Binding a mixed hydrophobic and acidic surface on MraZ

A surface that sets hydrophobic side chains beside glutamates poses a chemical problem: a binder has to cover the nonpolar patches while leaving each charge either water or a partner. This was the problem on MraZ, a transcriptional regulator from Neisseria gonorrhoeae. All structures and binding effects described here were computed, not measured.

Target sequence: MFGGAHELSIDSKGRLAVPAKFRDILSRLYTPAVVATLESKHKLLMYPVAEWEKVAAQLLNLKVADNPVLRRFQNLLLHNAEILEWDSAGRVLVPAGLRKRVDFDREVVLVGRANRLELWGREQWEAEMVQALDDDPDELAFQLSQTDLQL

Starting minibinder, 93 residues: MSLLEELEEKLEEYIEKLEEEYEELKEKVDEDIAEKAEKIIEKIKSGDRSPEMIEELAEDLQEIKEDNDPNMDIFMGILMLVILRMMRLKAMQ

In silico complex, binder last:
């Protein structure tokens, strides 16, 4: 399970050093690679290969014939997916094609989200954290009551 | 069934899906794009699973992305699954 947030920098060549904690988890998957794709301009999704296979299989089985919104979403995720292999120093190259479509540059946060990683611009991540802390506690309590989660 | 056998069985399933998608797309895309897809399928069906073939297929995937034809998105998605499965099988050896 991926967890925590790590402040990192993308270097001048577009490379990102994956934290050893995350590399240890990834090594159990028999491949030194992740699949990165776009969900929005604010973040990249990064999946271990085995997790991407599960997601992609579901996307490919979606019944989208009469739903152009879902077809566009399916195509967005599949079209922008890139296989990223890390080098001997534990760095991955974030391709220029992905970097040009996001609203961040060098200052990033790599966030563990259980079965995947998310790469955020640092400013946007800080804004998300501020907003989460400012959210109405009563609304949060209501939304949590709609789930099985108990804190 | 062993993990190796499961990975190999899934690879064959992806190859079948790739062929099915090619039959659907070949009437929807330019002839030169359809020819690229056909040649990719021929490479996969040759049985070559070497690192060199894996890299060549990854380059082919990138070339198709550069054509920027949305009719190819499903084919590219399945091709990526084939490549990833080949990479996982190689890593077990």
């Amino acid at each position: 399970m991926f967890g925590g947030a790590h402040e990192l920098s993308i270097d001048s060549k577009g490379r990102l050093a994956v934290p050893a904690k995350f590399r240890d988890i990834l090594s159990r998957l028999y491949t030194p690679a992740v699949v990165a794709t776009l969900e929005s301009k604010h973040k990249l999704l990064m999946y271990p290969v085995a997790e991407w296979e599960k997601v992609a299989a579901q996307l490919l089985n979606l019944k989208v014939a009469d739903n152009p919104v879902l077809r566009r979403f399916q195509n967005l995720l599949l079209h922008n997916a890139e296989i990223l292999e890390w080098d001997s120093a534990g760095r991955v190259l974030v391709p220029a094609g992905l970097r040009k479509r996001v609203d961040f540059d060098r200052e990033v946060v790599l966030v563990g989200r259980a079965n995947r990683l998310e790469l955020w611009g640092r400013e946007q991540w800080e804004a998300e954290m501020v907003q989460a802390l400012d959210d109405d506690p009563d609304e949060l309590a209501f939304q949590l009551s709609q789930t099985d989660l108990q804190l | 069934m062993s993990l190796l056998e499961e990975l190999e069985e899934k690879l064959e399933e992806y190859i079948e899906k790739l062929e099915e998608e090619y039959e659907e797309l070949k009437e929807k895309v330019d002839e030169d794009i359809a020819e690229k897809a056909e040649k990719i399928i021929e490479k996969i069906k040759s049985g070559d699973r070497s690192p060199e073939m894996i890299e060549e297929l990854a380059e082919d995937l990138q070339e198709i992305k550069e054509d920027n034809d949305p009719n190819m998105d499903i084919f590219m998605g399945i091709l990526m699954l084939v490549i990833l499965r080949m990479m996982r099988l190689k890593a077990m050896q």

In the starting model, binder helix 4 supplied most of the interface. Its Ile74 and Ile78 lay against target Leu60, its Met80 and Leu84 covered target Val35 and Ile83, and its Arg85 and Arg88 paired with target Glu53. From helix 3, binder Lys65 reached target Glu82.

Each candidate was made from, and compared with, the template, meaning the best design up to that point. Mutations always refer to the binder.

1. p.Ile74Ser/p.Arg85Lys/p.Met87Leu was expected to hurt binding greatly. Binder Ile74 had touched target Leu60 and Gln74, Arg85 had paired with target Glu53, and Met87 had rested on target Ile83 and Glu85. The candidate had no reliable placement, so the damage could not be traced to any one mutation.

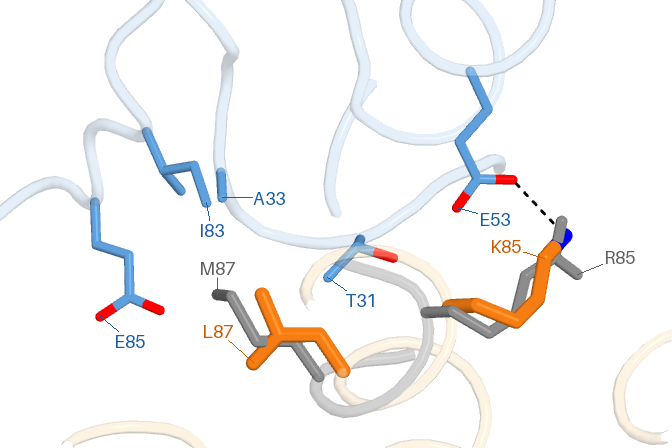
Binder p.Met87Leu/p.Arg85Lys, with old side chains gray, new ones orange, and target Thr31, Ala33, Glu53, Ile83 and Glu85 blue. Throughout, dashed lines are the polar contacts of just the one model drawn; the text goes by what most predictions agree on, which may be fewer bonds.

2. p.Asp73Asn/p.Gly77Val/p.Ala91Ser was expected to hurt. Binder Asp73 had hydrogen-bonded to target His79, while the binder's Gly77 and Ala91 had only grazed the surface. The mutations removed a charge and added bulk, but the resulting pose was too uncertain to explain the loss.

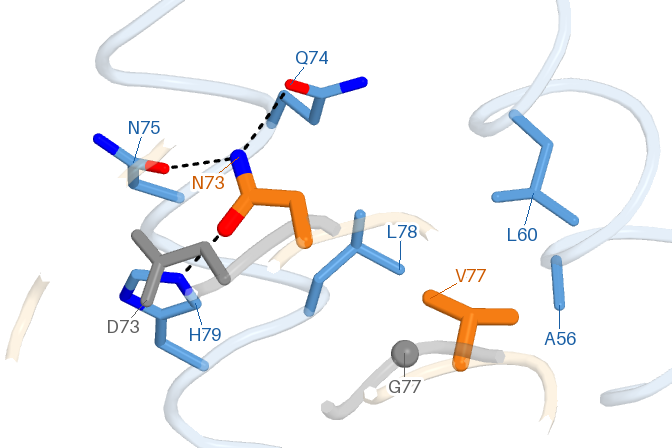
Binder p.Asp73Asn/p.Gly77Val near target Leu60, Asn75, Leu78 and His79.

3. p.Lys65Val/p.Met76Lys/p.Ala91Gly was expected to hurt severely. Binder Lys65 had formed a salt bridge with target Glu82 and a hydrogen bond to the backbone of target Ala81, whereas the other replaced residues had made marginal contact. A valine side chain can form neither bond, a plausible cost, though no dependable pose emerged to show it.

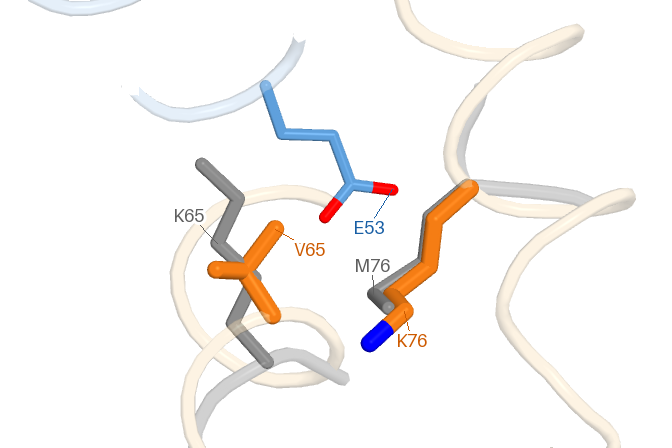
Binder p.Lys65Val/p.Met76Lys with target Glu53, the old binder overlaid on the new pose.

4. p.Asp73Gln/p.Leu84Ile/p.Met92Arg was expected to make little difference. Binder Gln73 hydrogen-bonded to target Gln74 and Asn75 in place of His79. Binder Ile84 kept target Val49 but lost Val35 and Ile83, and binder Arg92 found no steady partner. Elsewhere, binder Tyr14 gained a hydrogen bond to target Glu53 and binder Lys65 lost its salt bridge. Gains and losses seemed to cancel, and the starting design remained the template.

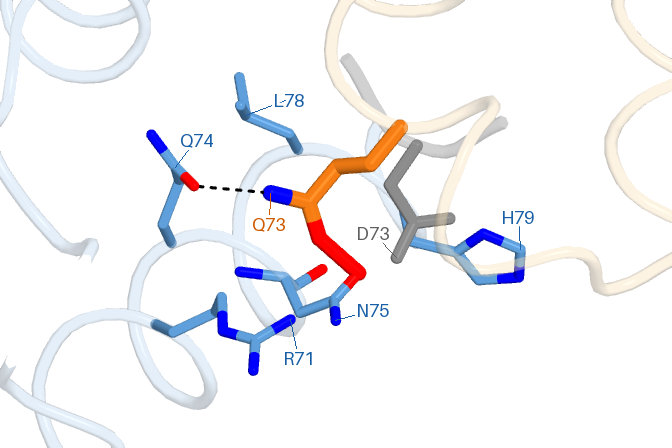
Binder p.Asp73Gln beside target Gln74, Asn75, Leu78 and His79.

5. p.Ala58Lys/p.Gln62Arg/p.Gly77Val was expected to help, and the candidate became the template. Binder Lys58 made a new salt bridge with target Glu85, although binder Glu55 now sat near that same negative charge. Binder Val77 packed against target Leu60 and Leu78, which glycine had scarcely reached, while binder Arg62 held no lasting contact. The charge pair, the added hydrophobic packing or both probably supplied the gain.

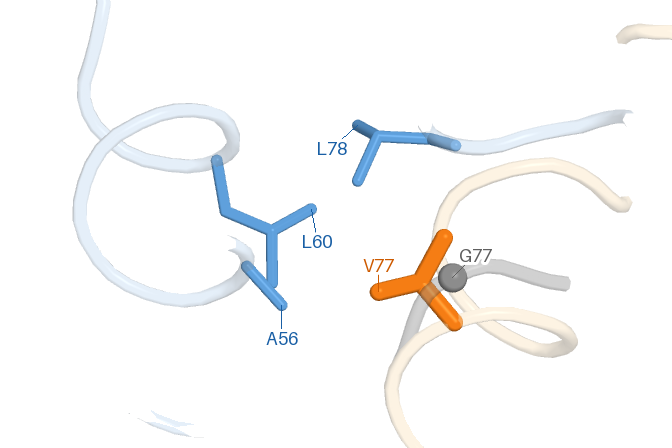
Binder p.Gly77Val with target Ala56, Leu60 and Leu78.

6. p.Ile78Val/p.Leu84Val/p.Ala91Ser was expected to hurt badly. In the template, binder Leu84 had covered target Val35, Val49 and Ile83, binder Ala91 had met target Pro32, and binder Ile78 had lacked steady contact. The candidate could not be docked with confidence, leaving the cause unresolved.

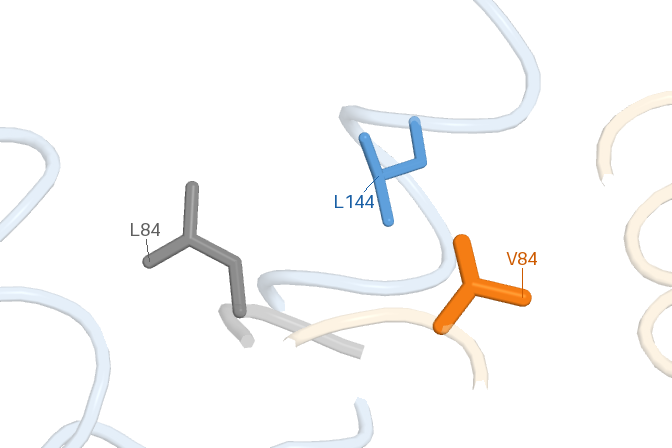
Binder p.Leu84Val with target Leu144, the old binder overlaid on the new pose.

7. p.Leu3Glu/p.Asn71Asp/p.Ala91Ser was expected neither to help nor to hurt, and was not kept. Binder position 3 lost contact with target Tyr30, position 91 loosened against target Pro32, and position 71 stayed unengaged. Those contacts may have mattered little, or new ones from binder Tyr14 and Arg85 to target Glu53 may have compensated.

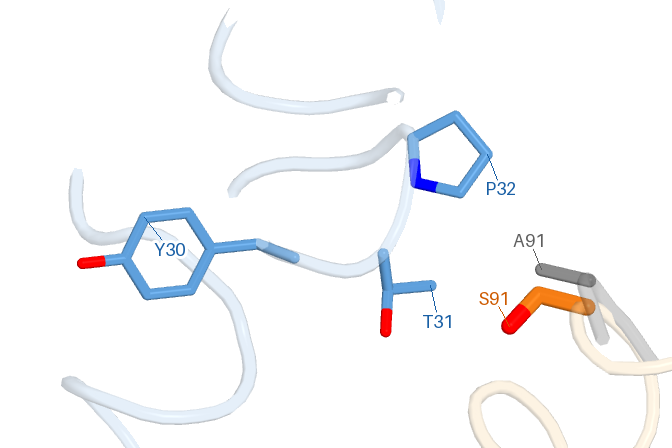
Binder p.Ala91Ser near target Tyr30, Thr31 and Pro32.

8. p.Val77Trp/p.Met87Tyr/p.Met92Asp left predicted binding about level, so the template stood. Binder Trp77 retained target Leu60 and Leu78 and extended to target Gln74 and Asn75, while binder Tyr87 added a hydrogen bond to target Glu85. However, binder Lys58 lost its bridge to that glutamate, and position 92 left target Tyr30. Large aromatic rings apparently fitted here without a net benefit in this combination.

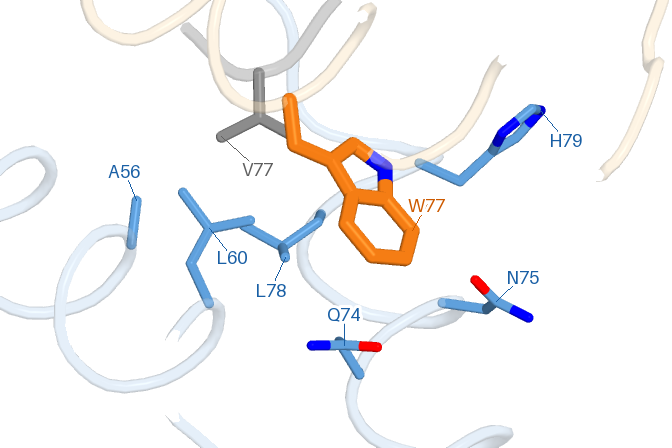
Binder p.Val77Trp among target Leu60, Gln74, Asn75 and Leu78.

9. p.Met76Tyr/p.Leu84Ile/p.Met87Tyr was expected to hurt. Binder Tyr76 settled against target His79, and binder Tyr87 hydrogen-bonded to target Glu85. Meanwhile, position 84 exchanged target Val35 and Ile83 for Trp52 and Glu53, and binder Lys65 lost its bridge to target Glu82. Similar losses had been tolerated in candidate 4, so the contacts did not fully explain the decline.

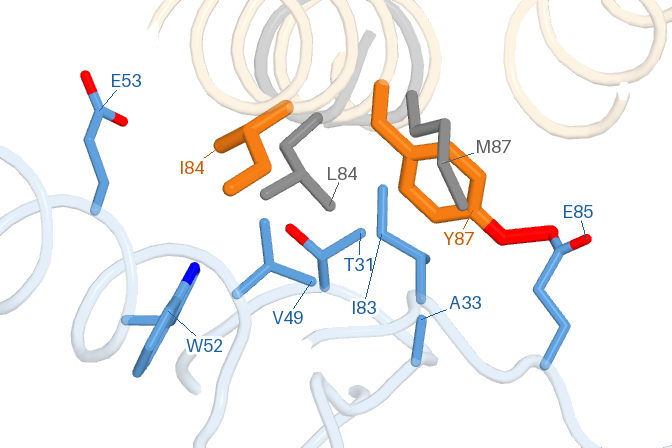
Binder p.Met87Tyr/p.Leu84Ile with target Val49, Trp52, Glu53, Ile83 and Glu85.

10. p.Met80Phe/p.Met87Arg/p.Arg88Ser was expected to hurt a great deal. Both binder methionines had lain against target Ile83, and binder Arg88 against target Tyr30 and Thr31. Replacing flexible nonpolar chains with a rigid ring and a charge may have spoiled that fit, but the model offered no trustworthy arrangement to inspect.

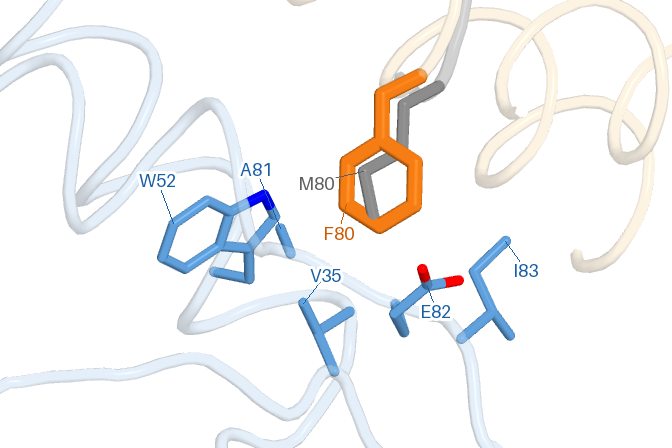
Binder p.Met80Phe among target Val35, Trp52, Ala81, Glu82 and Ile83.

11. p.Asn68Val/p.Leu81Thr/p.Leu84Thr was expected to hurt. Binder Thr81 hardly reached target Glu53, against which leucine had packed. Binder Thr84 hydrogen-bonded to that glutamate but lost target Val35, and Val68, in a binder loop, had no steady contact. New salt bridges formed elsewhere, yet polar gains seemingly failed to repay the loss of leucine's hydrophobic surface.

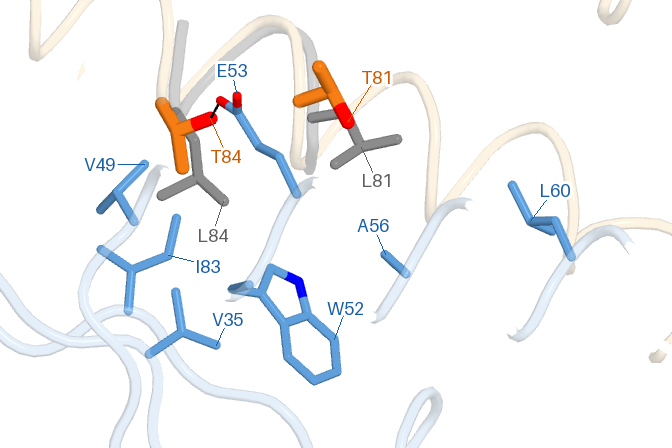
Binder p.Leu84Thr/p.Leu81Thr near target Val35, Val49, Glu53 and Ile83.

12. With p.Leu3Glu/p.Leu81Ala/p.Met92Asn, the expected effect was to hurt binding. Binder positions 3 and 92 drew back from target Tyr30, and Ala81 only brushed target Glu53. Each contact with that tyrosine had been given up separately without net harm in candidates 7 and 8. This pointed toward the shortening of binder Leu81, without isolating it.

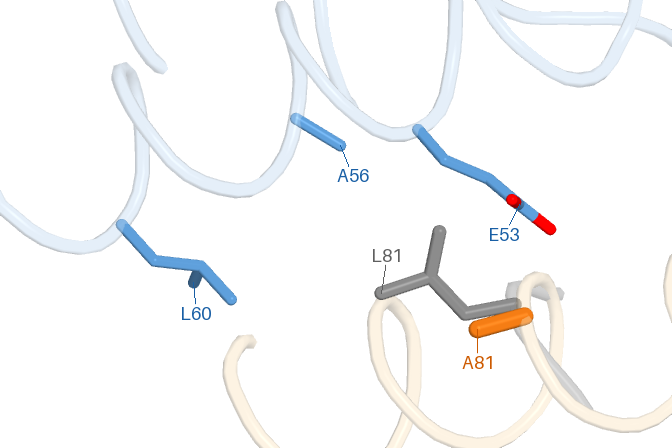
Binder p.Leu81Ala beside target Glu53, Ala56 and Leu60.

13. p.Ile83Leu/p.Ala91Phe/p.Met92Val was expected to hurt sharply. Binder Ile83 had lightly touched the target's own Ile83, while binder Ala91 and Met92 had sat against target Pro32 and Tyr30, respectively. Phenylalanine may have been too large for alanine's place, a tentative reading because the complex was poorly defined.

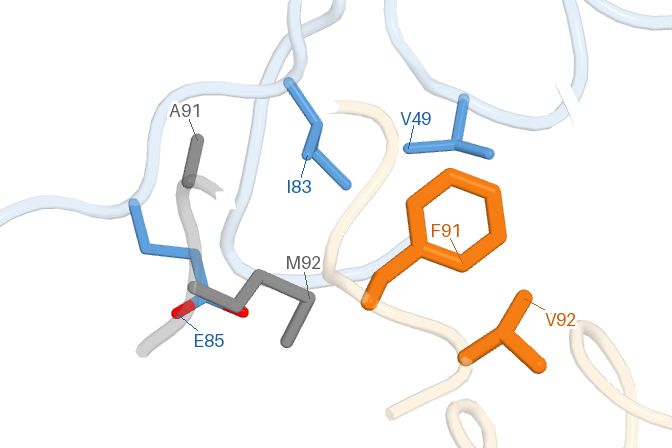
Binder p.Ala91Phe/p.Met92Val with target Val49, Ile83 and Glu85, the old binder overlaid on the new pose.

14. p.Tyr14Asn/p.Lys65His/p.Ala91Leu was expected to hurt heavily. Binder Tyr14 had only skimmed target Glu53, but binder Lys65 had bonded to target Ala81 and Glu82. Histidine, shorter and mostly uncharged, was probably a poor substitute, and leucine at position 91 may have crowded target Pro32. No convincing pose was available to separate these possibilities.

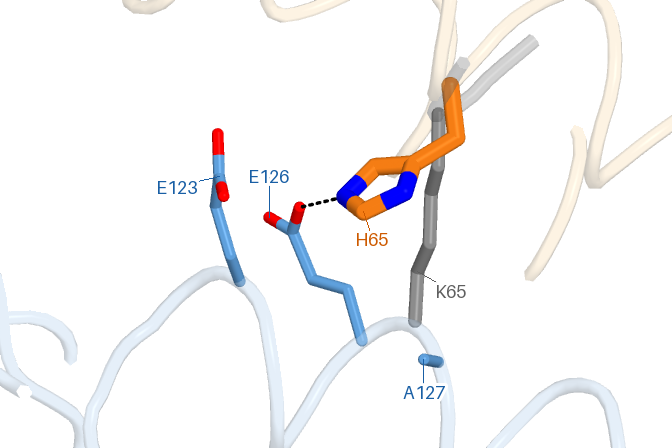
Binder p.Lys65His with target Glu123, Glu126 and Ala127, the old binder overlaid on the new pose.

15. p.Asp73Asn/p.Leu84Val/p.Ala91Ser was expected to help, and gave the new template. Binder Asn73 made fuller contact with target His79, Val84 kept target Val49 and Ile83 while trading target Val35 for Glu53, and binder Ser91 eased off target Pro32. Binder Tyr14 gained a hydrogen bond to target Glu53, and binder Arg88 met target Ala50. Each mutation had appeared in an unfavorable combination, in candidate 2 or 6, suggesting that its effect depended on the surrounding sequence.

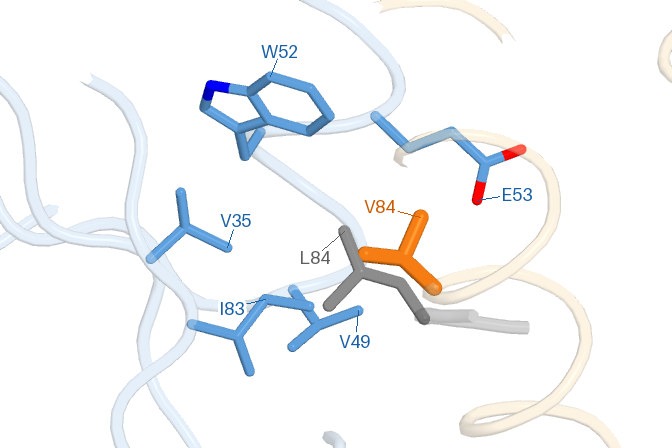
Binder p.Leu84Val among target Val35, Val49, Trp52, Glu53 and Ile83.

16. p.Tyr14Asn/p.Val77Glu/p.Arg88Met was expected to hurt greatly. Target Glu53 lost both its hydrogen bond from binder Tyr14 and its salt bridge from binder Arg88. Binder Glu77 hydrogen-bonded to target Trp52, but left target Leu78 and brought a charge against target Ala56 and Leu60. Binder Lys65 also lost its bridge. Placing a carboxylate among nonpolar groups while breaking existing charge pairs was probably costly.

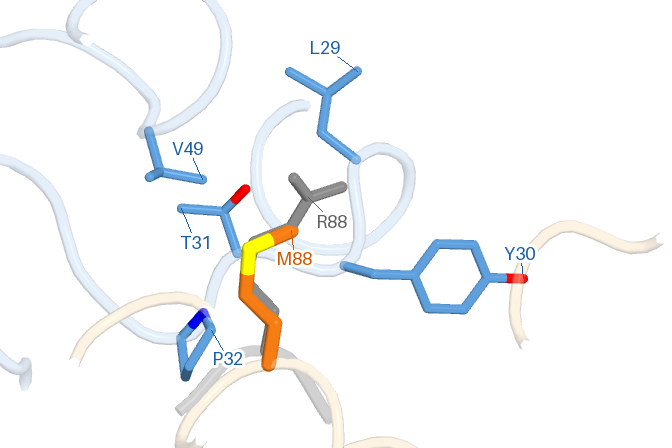
Binder p.Arg88Met with target Tyr30, Pro32 and Val49, the old binder overlaid on the new pose.

17. p.Leu4Glu/p.Asn68Val/p.Ile74Val was expected to help slightly, and all three mutations entered the template. Binder Ile74 had made only glancing contact with target Leu60, and none of the new side chains engaged the target steadily. The contacts did not explain this small gain.

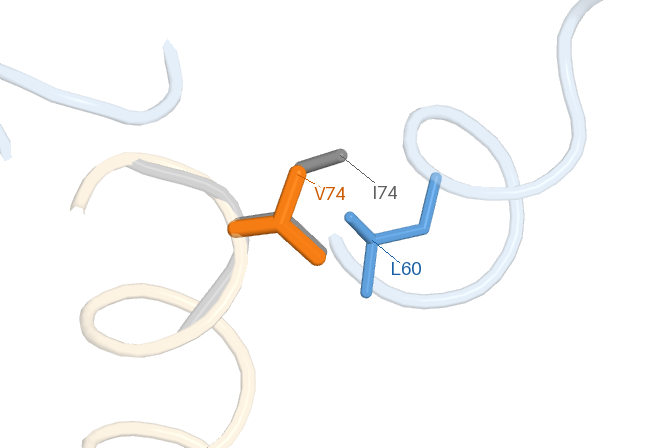
Binder p.Ile74Val and target Leu60.

18. For p.Ile33Met/p.Ile78Val/p.Met92Arg, no appreciable change was expected, and the template was retained. The shorter binder Val78 loosened against target Leu60, while positions 33 and 92 remained without steady partners. Close packing at position 78 appeared dispensable here, perhaps offset by a new contact between binder Lys58 and target Ile83.

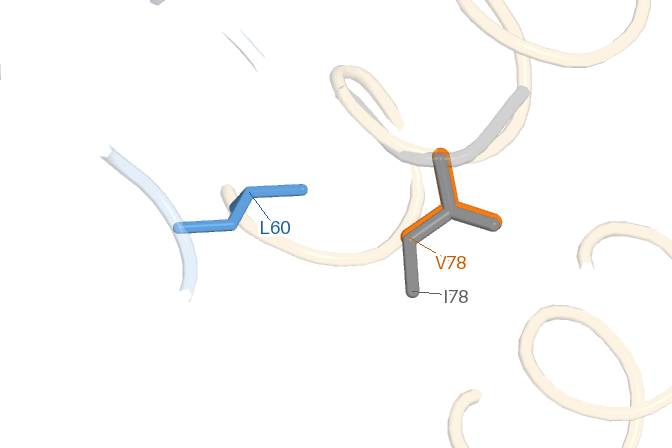
Binder p.Ile78Val and target Leu60.

19. p.Lys65Arg/p.Met80Gln/p.Leu81Ala was expected to hurt severely. Binder Arg65 preserved lysine's bonds and added others to target His79. Binder Gln80 hydrogen-bonded to target Trp52 but gave up methionine's packing against target Ala81 and Glu82. Binder Ala81 lost leucine's hold on target Trp52 and Glu53, and binder Tyr14 also left that glutamate. Reduced hydrophobic coverage at binder positions 80 and 81 was the likeliest cause.

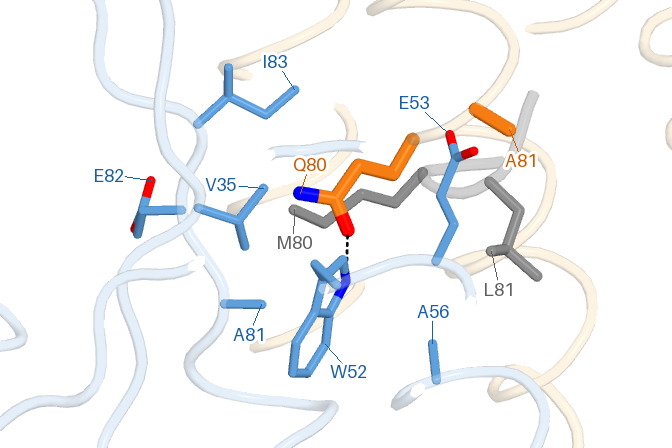
Binder p.Met80Gln/p.Leu81Ala among target Val35, Trp52, Glu53, Ala81, Glu82 and Ile83.

The best design overall was candidate 17, which also carried the mutations of candidates 5 and 15. It was predicted to bind far better than the starting design, with moderate confidence in its modelled interface.

Final sequence: MSLEEELEEKLEEYIEKLEEEYEELKEKVDEDIAEKAEKIIEKIKSGDRSPEMIEELKEDLREIKEDVDPNMNVFMVILMLVIVRMMRLKSMQ

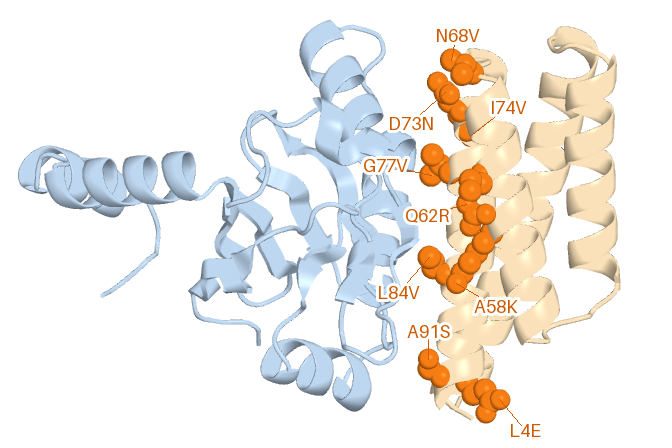
The final complex, with the target pale blue, the binder pale orange, and side chains that differ from the start as orange spheres.

The predictions favored a hydrophobic face on binder helix 4. Its Val77 covered target Leu60 and Leu78, its flexible Met80 spread over target Val35, Trp52 and Ile83, and its Leu81 lay along target Trp52 and Glu53. A compact valine at binder position 84 suited target Val49 and Ile83, though only in some sequence contexts. Binder Ile78 and Met87 extended the face toward target Leu60 and Ile83, respectively.

Around that face, the predictions favored partners for the glutamates: binder Lys58 for target Glu85, a long positive side chain at binder position 65 for target Glu82, and binder Tyr14, Arg85 and Arg88 for target Glu53. Because mutations came in groups, each preference remained an inference. The combinations to avoid, by these predictions, were those that shortened binder Leu81, made position 80 polar or aromatic, put an acid at 77, removed the positive charge at 65 or 88, or placed a bulky side chain at 91.